Substitutions in a minibinder against a Roadblock/LAMTOR2 domain

The target is a Roadblock/LAMTOR2 domain-containing protein from Pseudomonadota.

Target sequence: MSLNQICQDIYNEVQGTIAMAVVDLSTGLPLSVYHQVPHFDQSYLDAVSSAAVDMFRGKTVKTVEAMLSDQRKKPANNAIKEIQMTTDGTFHFMAILPDKPDILAILITTQRTSLGMGWTALRRAIPNLTELAP

Starting binder sequence: DYEDVFVTLKIRKDLKKPVKMPPTASDPSIKLPPVTVPPSEAKKYKVSVLVKPGEEVTLHLRVNLPKN

Predicted starting complex, target first:
């Protein structure tokens, strides 16, 4: 079994899926992507990966972590483990792998996919993704 | 011991200037001041999520913090 096969299986299992990906946050590059959108070229996929890095490690969330750390008087470095993003037409489900903190799993769906369905599918895949990710 | 704190951010895609957006937290004892989203990050979000100018994107963050 490979990362690509797991991404393909999730894509086929979850109604409304646009894309399933695994990204290396340290390089900003996708490790695996599965989608069937004809106009998603490599330049676009690289840009999506770069944006995901900023969502977990960029200045906006670092400011939030610093504010939380100050209020709680506790460290909050890289404390964000999951992000659910809602746009006008899509849901994005993003989770850091528990034992591989530079590896991010991303499931992108239309809003036809319920939030519960998206999270259940992504979290269920995490053990296999963690085993195969570098 | 750790616990999860959930934070909601709303990000506007106004590329003409940075946008301040006050985050909210699931724990009402946590008061977060407004956060400015840099234009360069806002622009990247546009590519990633097909966000159009003037559109708002909502992020729900699960933040794993040590307990008080």
């Amino acid at each position: 079994m490979s990362l690509n096969q797991i991404c393909q299986d999730i894509y086929n299992e979850v109604q409304g899926t646009i894309a399933m990906a695994v990204v290396d946050l340290s390089t900003g590059l996708p490790l695996s992507v599965y989608h069937q959108v004809p106009h998603f070229d490599q330049s676009y996929l690289d840009a999506v990966s770069s944006a995901a890095v900023d969502m977990f490690r960029g200045k906006t969330v670092k400011t939030v972590e610093a504010m939380l750390s100050d209020q709680r008087k506790k460290p909050a470095n890289n404390a964000i483990k999951e992000i659910q993003m809602t746009t006008d037409g899509t849901f994005h489900f993003m989770a850091i792998l528990p034992d591989k903190p530079d590896i991010l799993a991303i499931l992108i769906t239309t809003q036809r996919t319920s939030l519960g369905m998206g999270w259940t599918a992504l979290r269920r895949a995490i053990p296999n993704l963690t085993e195969l990710a570098p | 011991d750790y616990e999860d704190v959930f934070v909601t951010l709303k990000i506007r895609k106004d590329l003409k200037k940075p946008v301040k957006m006050p985050p909210t937290a699931s724990d009402p004892s946590i008061k977060l001041p407004p956060v400015t989203v840099p234009p360069s990050e806002a622009k990247k979000y546009k590519v990633s999520v097909l966000v159009k100018p003037g559109e708002e994107v909502t992020l729900h963050l699960r933040v794993n913090l040590p307990k008080n």

All structures and outcomes here are computed predictions, not measurements.

The first design changes the binder with Val51→Ala in a loop, and Val57→Ile and His60→Asn in strand 4. Both valines rest on target Thr87, Val57 also meets target Met85, and His60 pairs backbones with target Gln84 and packs against it. Predicted affinity goes up, and this becomes the running best. Ala51 keeps Thr87, Ile57 keeps only Met85, and Asn60 keeps the backbone bond. Contacts also shift elsewhere, and no single substitution can take the credit.

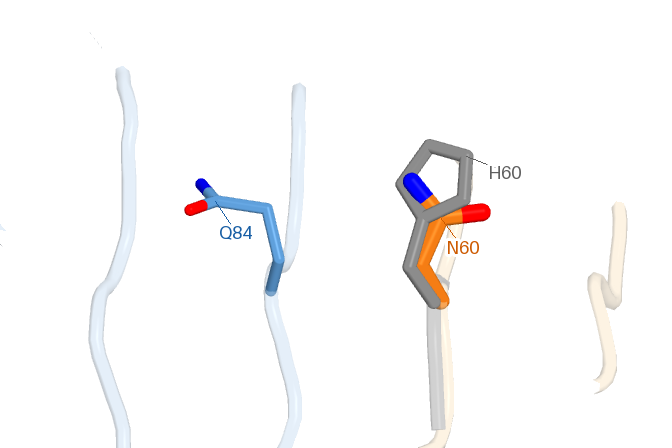
His60→Asn beside target Gln84, with the old side chain gray, the new one orange and the target blue. Only one of the repeated predictions is pictured each time, with dashes for its possible hydrogen bonds; the text counts only contacts that most of the models share.

Next come Pro22→Asp in strand 2, which has no steady target contact, and Val35→Trp in strand 3, where valine lies on target Thr60, Thr63 and Met67. Relative to the running best, the pair makes a better predicted binder and is carried forward. Asp22 stays free of the target, while Trp35 covers its Thr63, Val64 and Met67. The broad indole plausibly suits this largely nonpolar helix face, though its effect is not isolated.

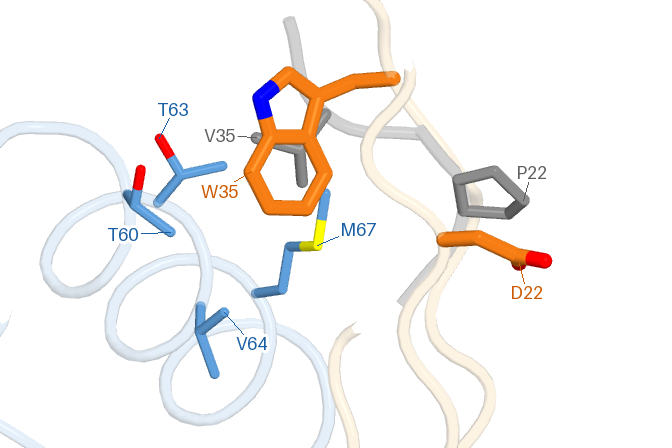
Val35→Trp and Pro22→Asp, with target Thr60, Thr63, Val64 and Met67.

Glu41→Lys reverses a charge in helix 1 that forms a salt bridge with target Lys59. This variant is predicted to bind far more weakly and is dropped. Lys41 finds no steady partner, the pose shifts, and binder Lys46 loses its hydrogen bonds to target Ser50 and Asp54. Repulsion from Lys59 is the likely cause.

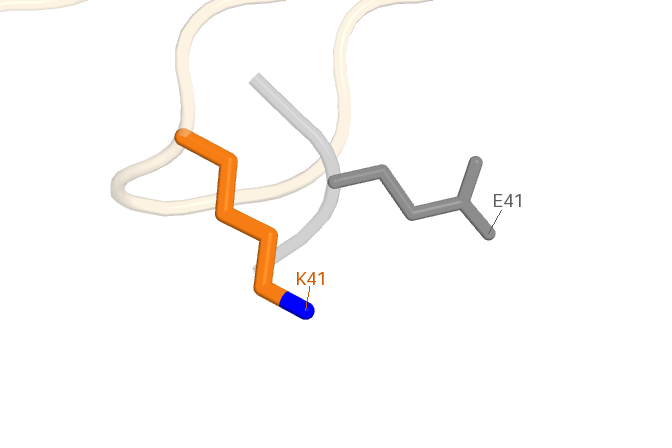
Glu41→Lys, with the old binder laid onto the new pose.

In strand 4, Leu59→Asn replaces a leucine on target Ile83 and Met85, and Leu61→Tyr one on target Val64, Ile80 and Ile83. Together they neither help nor hurt modelled binding appreciably, so the running best stands. Asn59 keeps the same neighbours, and Tyr61 trades target Val64 for Val61, so perhaps enough packing survives.

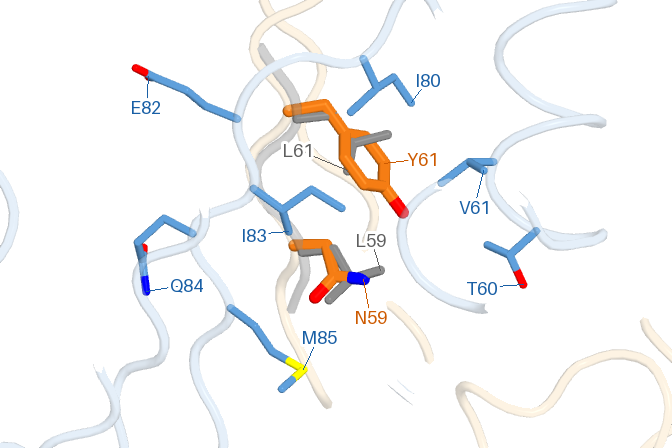
Leu61→Tyr and Leu59→Asn, with target Val61, Ile80, Ile83 and Met85.

Another design combines Ile30→Leu, in a loop against target Leu68, with Glu55→Gln and Asn60→His in strand 4. Glu55 hydrogen-bonds to the backbone of target Asp88 despite their like charges, and Asn60 now bonds to target Gln84 beyond their backbone pairing. The combination greatly weakens the predicted interaction and is discarded. No reliable pose emerges, so contacts cannot identify the cause; His60 was compatible with the starting pose.

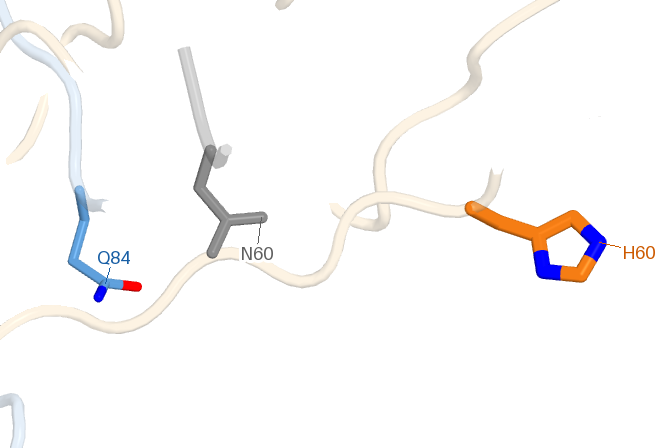
Asn60→His near target Gln84, with the variant laid onto the earlier pose.

Leu59→Val with Leu61→Tyr revisits the leucines over target Val64, Ile80, Ile83 and Met85. In the prediction this looks like a step backward, and it is not kept. Tyr61 has the same partners as in the Asn59 design, but Val59 leaves target Ile83 for Met55 while holding Met85. Those two designs differ only at position 59, which suggests that a short, β-branched side chain fits poorly there, at least alongside Tyr61.

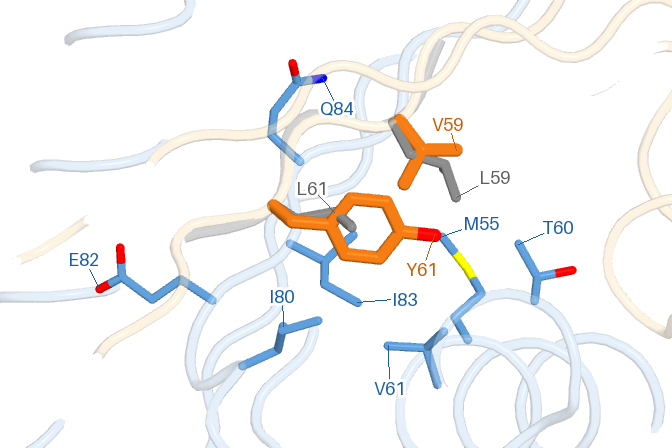
Leu61→Tyr and Leu59→Val, with target Met55, Val61, Ile80 and Ile83.

Lys44→Gly removes a helix 1 side chain that only grazes target Asp54 and Lys59. Predicted affinity falls sharply, so the lysine stays. The variant cannot be placed with confidence, which such slight contacts do not explain. Glycine may destabilize the helix.

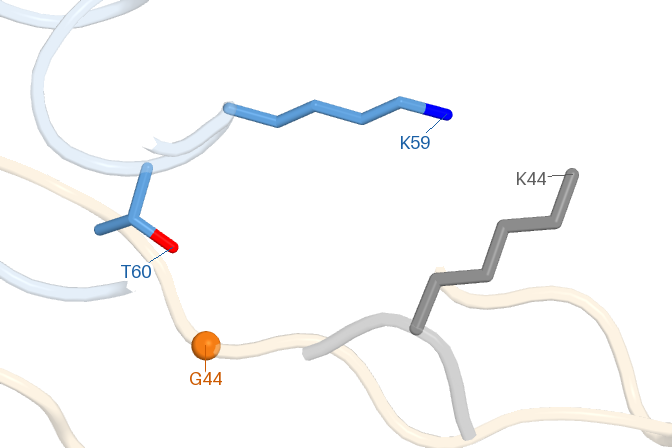
Lys44→Gly near target Lys59 and Thr60, superposed on the earlier pose.

Arg62→Ile in strand 4 comes with Lys67→Arg in the final loop. Arg62 pairs backbones with target Lys81 and Glu82, forms a salt bridge with Glu82 and sits near target Arg123; Lys67 makes a backbone hydrogen bond to target Lys74. The result is a roughly equivalent predicted binder, and neither substitution is adopted. Ile62 keeps the pairing and packs against both partners, while Arg67 merely brushes target Arg72 and Lys74. The salt bridge seems dispensable, though a new one from binder Asp4 to target Lys81 may compensate.

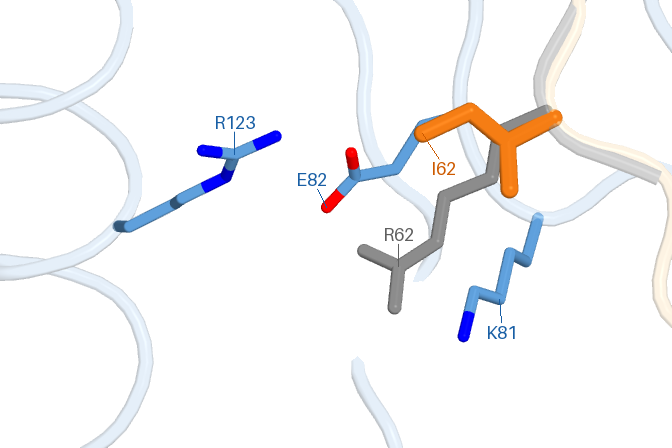
Arg62→Ile, with target Lys81, Glu82 and Arg123.

Leu32→Tyr and Tyr45→Phe alter loop residues, the first lying on target Met67 and Leu68, the second on target Lys59 and Thr60. Set against the running best, this variant is a far weaker binder by prediction and is left behind. It has no trustworthy pose. Tyrosine may crowd the site at 32, or the hydroxyl at 45 may matter, but the two cannot be separated.

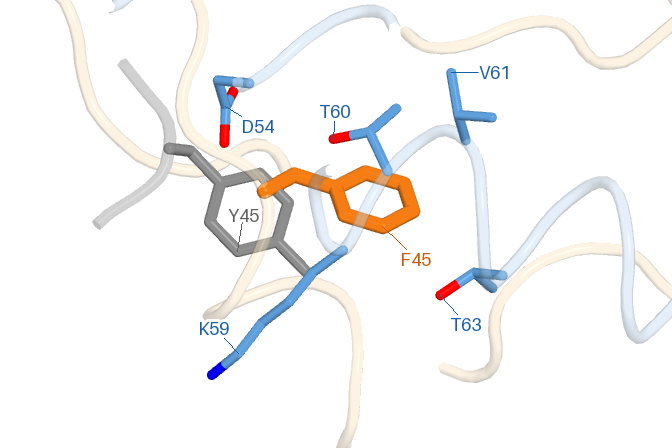
Tyr45→Phe near target Asp54, Lys59 and Thr60, overlaid on the earlier pose.

Lys44→Gly and Asn60→His now join Leu61→Arg. Lys44 skims target Asp54 and Lys59, Asn60 bonds to target Gln84, and Leu61 sits among target Val64, Ile80 and Ile83. The trio badly hurts computed binding and is rejected. Again the pose is uncertain. Burying arginine among aliphatic residues is probably costly, but Lys44→Gly alone already produces a large loss.

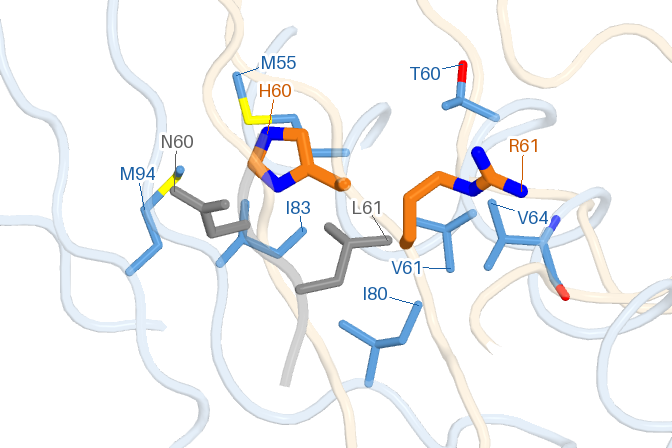
Leu61→Arg and Asn60→His laid onto the earlier pose, with target Val64, Ile80 and Ile83.

Leu9→Met changes a strand 1 residue in glancing contact with target Thr60 and Val64. It leaves the predicted interaction essentially alone and is not retained. Methionine's contact is just as light, so this position probably contributes little with either side chain.

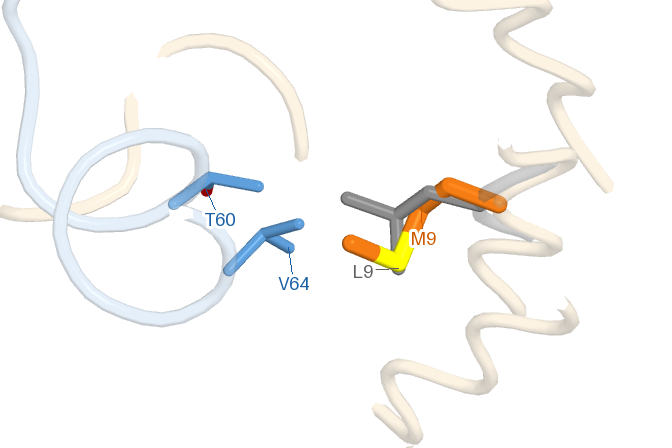
Leu9→Met, with target Thr60 and Val64.

Pro18→Trp falls in strand 2, at a position with no persistent target contact. The modelled mutant looks like an improvement and becomes the running best. Trp18 makes no steady contact either, so the interface does not explain the gain. An effect on the binder's own fold is possible, since proline often disrupts strands.

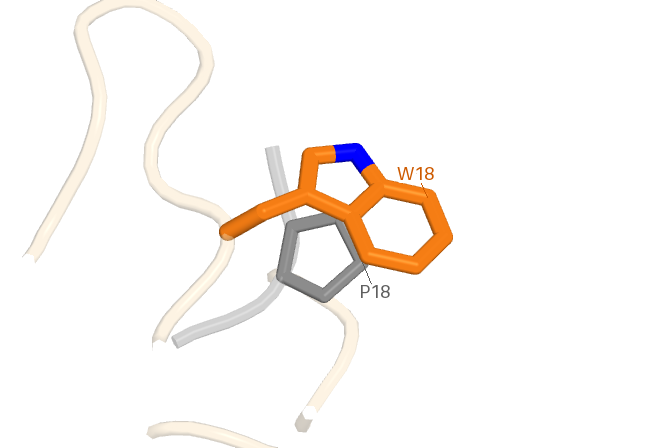
Close-up of Pro18→Trp, with no target residue near enough to draw.

Asn60→Ser shortens the strand 4 residue that hydrogen-bonds to target Gln84. Predicted affinity is about flat, and Asn60 stays. Serine keeps the backbone pairing and loses the additional bond, suggesting that the latter adds little.

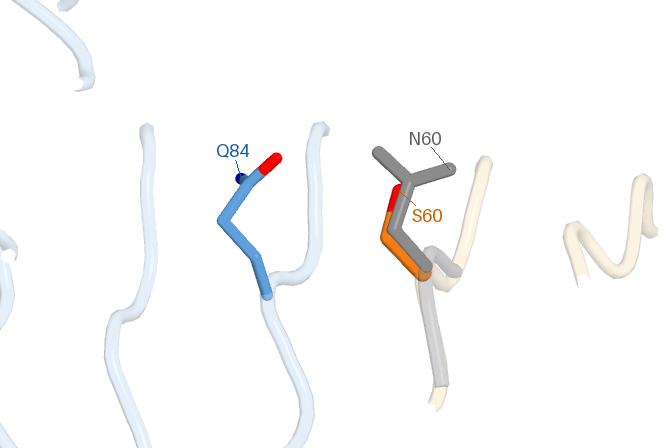
Asn60→Ser beside target Gln84.

Leu50→Met in helix 2 is combined with Val63→Ile and Asn64→Asp in strand 4. Leu50 touches target Met85, Val63 nestles among target Leu68, Ala79 and Ile80, and Asn64 pairs backbones with Ala79 while lying against target Lys81. Relative to the running best, these make a far poorer predicted binder, and none is kept. There is no dependable pose to inspect. Crowding at 63 is one possibility, but any of the three could be responsible.

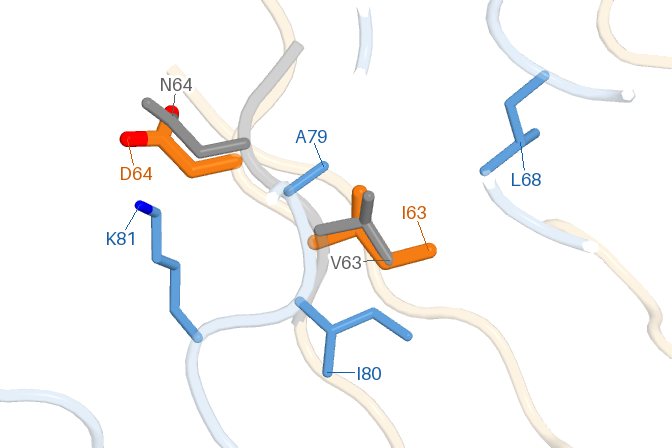
Val63→Ile and Asn64→Asp, with target Leu68, Ala79, Ile80 and Lys81.

Glu55→Thr replaces the strand 4 acid that bonds to the backbone of target Asp88. The variant is expected to bind about as well as the running best, which stands. Thr55 has no lasting target contact, so losing the hydrogen bond and relieving the charge repulsion may roughly cancel.

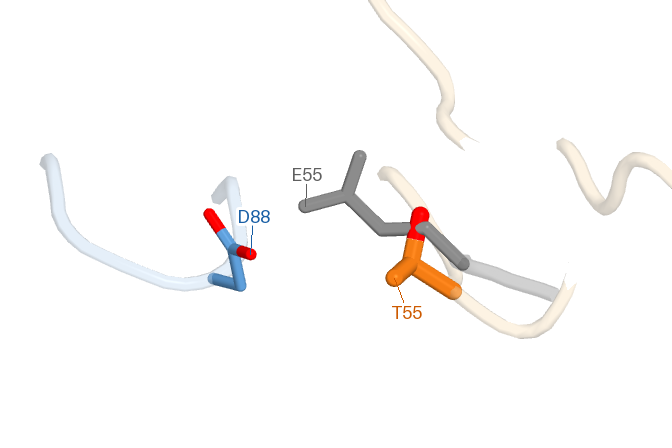
Glu55→Thr beside target Asp88.

Pro33→Lys alters a loop residue on target Met67, and Val63→Pro the strand 4 residue against target Leu68, Ala79 and Ile80. This mutant looks like a step backward in predicted binding and is set aside. Lys33 scarcely reaches Met67, Pro63 loses Ala79, and binder Arg62 loses its backbone bond to target Lys81, although some contacts form elsewhere. Proline plausibly distorts the paired strand, but the loop substitution may share the blame.

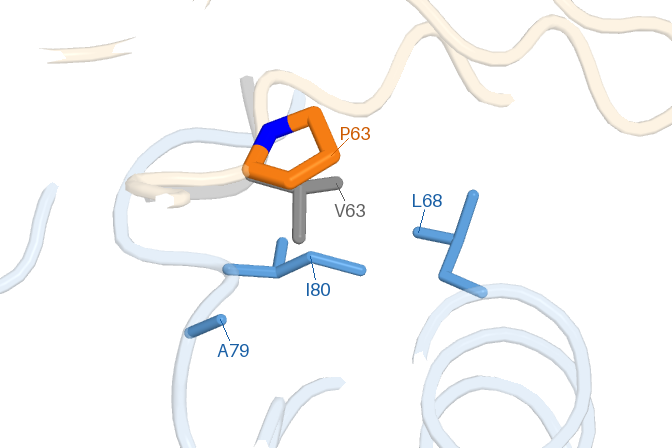
Val63→Pro, with target Leu68, Ala79 and Ile80.

The overall best design carries Pro18→Trp, Pro22→Asp, Val35→Trp, Val51→Ala, Val57→Ile and His60→Asn. It is predicted to bind far better than the start, with a confidently modelled interface.

Final binder sequence: DYEDVFVTLKIRKDLKKWVKMDPTASDPSIKLPPWTVPPSEAKKYKVSVLAKPGEEITLNLRVNLPKN

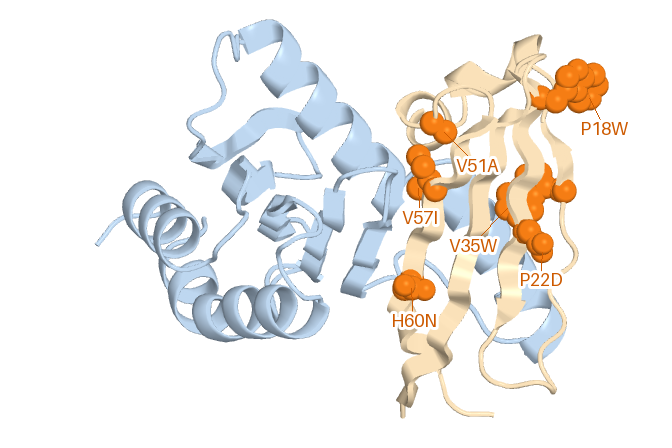
The whole final complex, with the target pale blue, the binder pale orange and side chains that differ from the start as orange spheres.

The predictions favor a binder that lays a regular strand along target Ala79 to Thr86, pairing through the backbones of binder positions 58, 60, 62 and 64. Side chains at 60 and 62 have some latitude, accepting serine and isoleucine respectively. The alternating residues, Ile57, Leu59, Val63 and Leu65 among them, supply aliphatic packing against target Met85, Ile83, Ile80 and Leu68. Leu61 belongs to the same face, although tyrosine there is tolerated together with Asn59. On the target helix around Met67, the favored arrangement is nonpolar cover from binder Leu32, Pro33 and a large aromatic at 35. Away from the interface, tryptophan is preferred to proline at binder position 18.

The clearest things to avoid in the binder are lysine in place of Glu41, near target Lys59, and glycine at 44 in helix 1. Valine at 59, proline at 63 and a buried charge at 61 also look unfavorable, though that evidence comes only from combined substitutions and is weakest for position 61.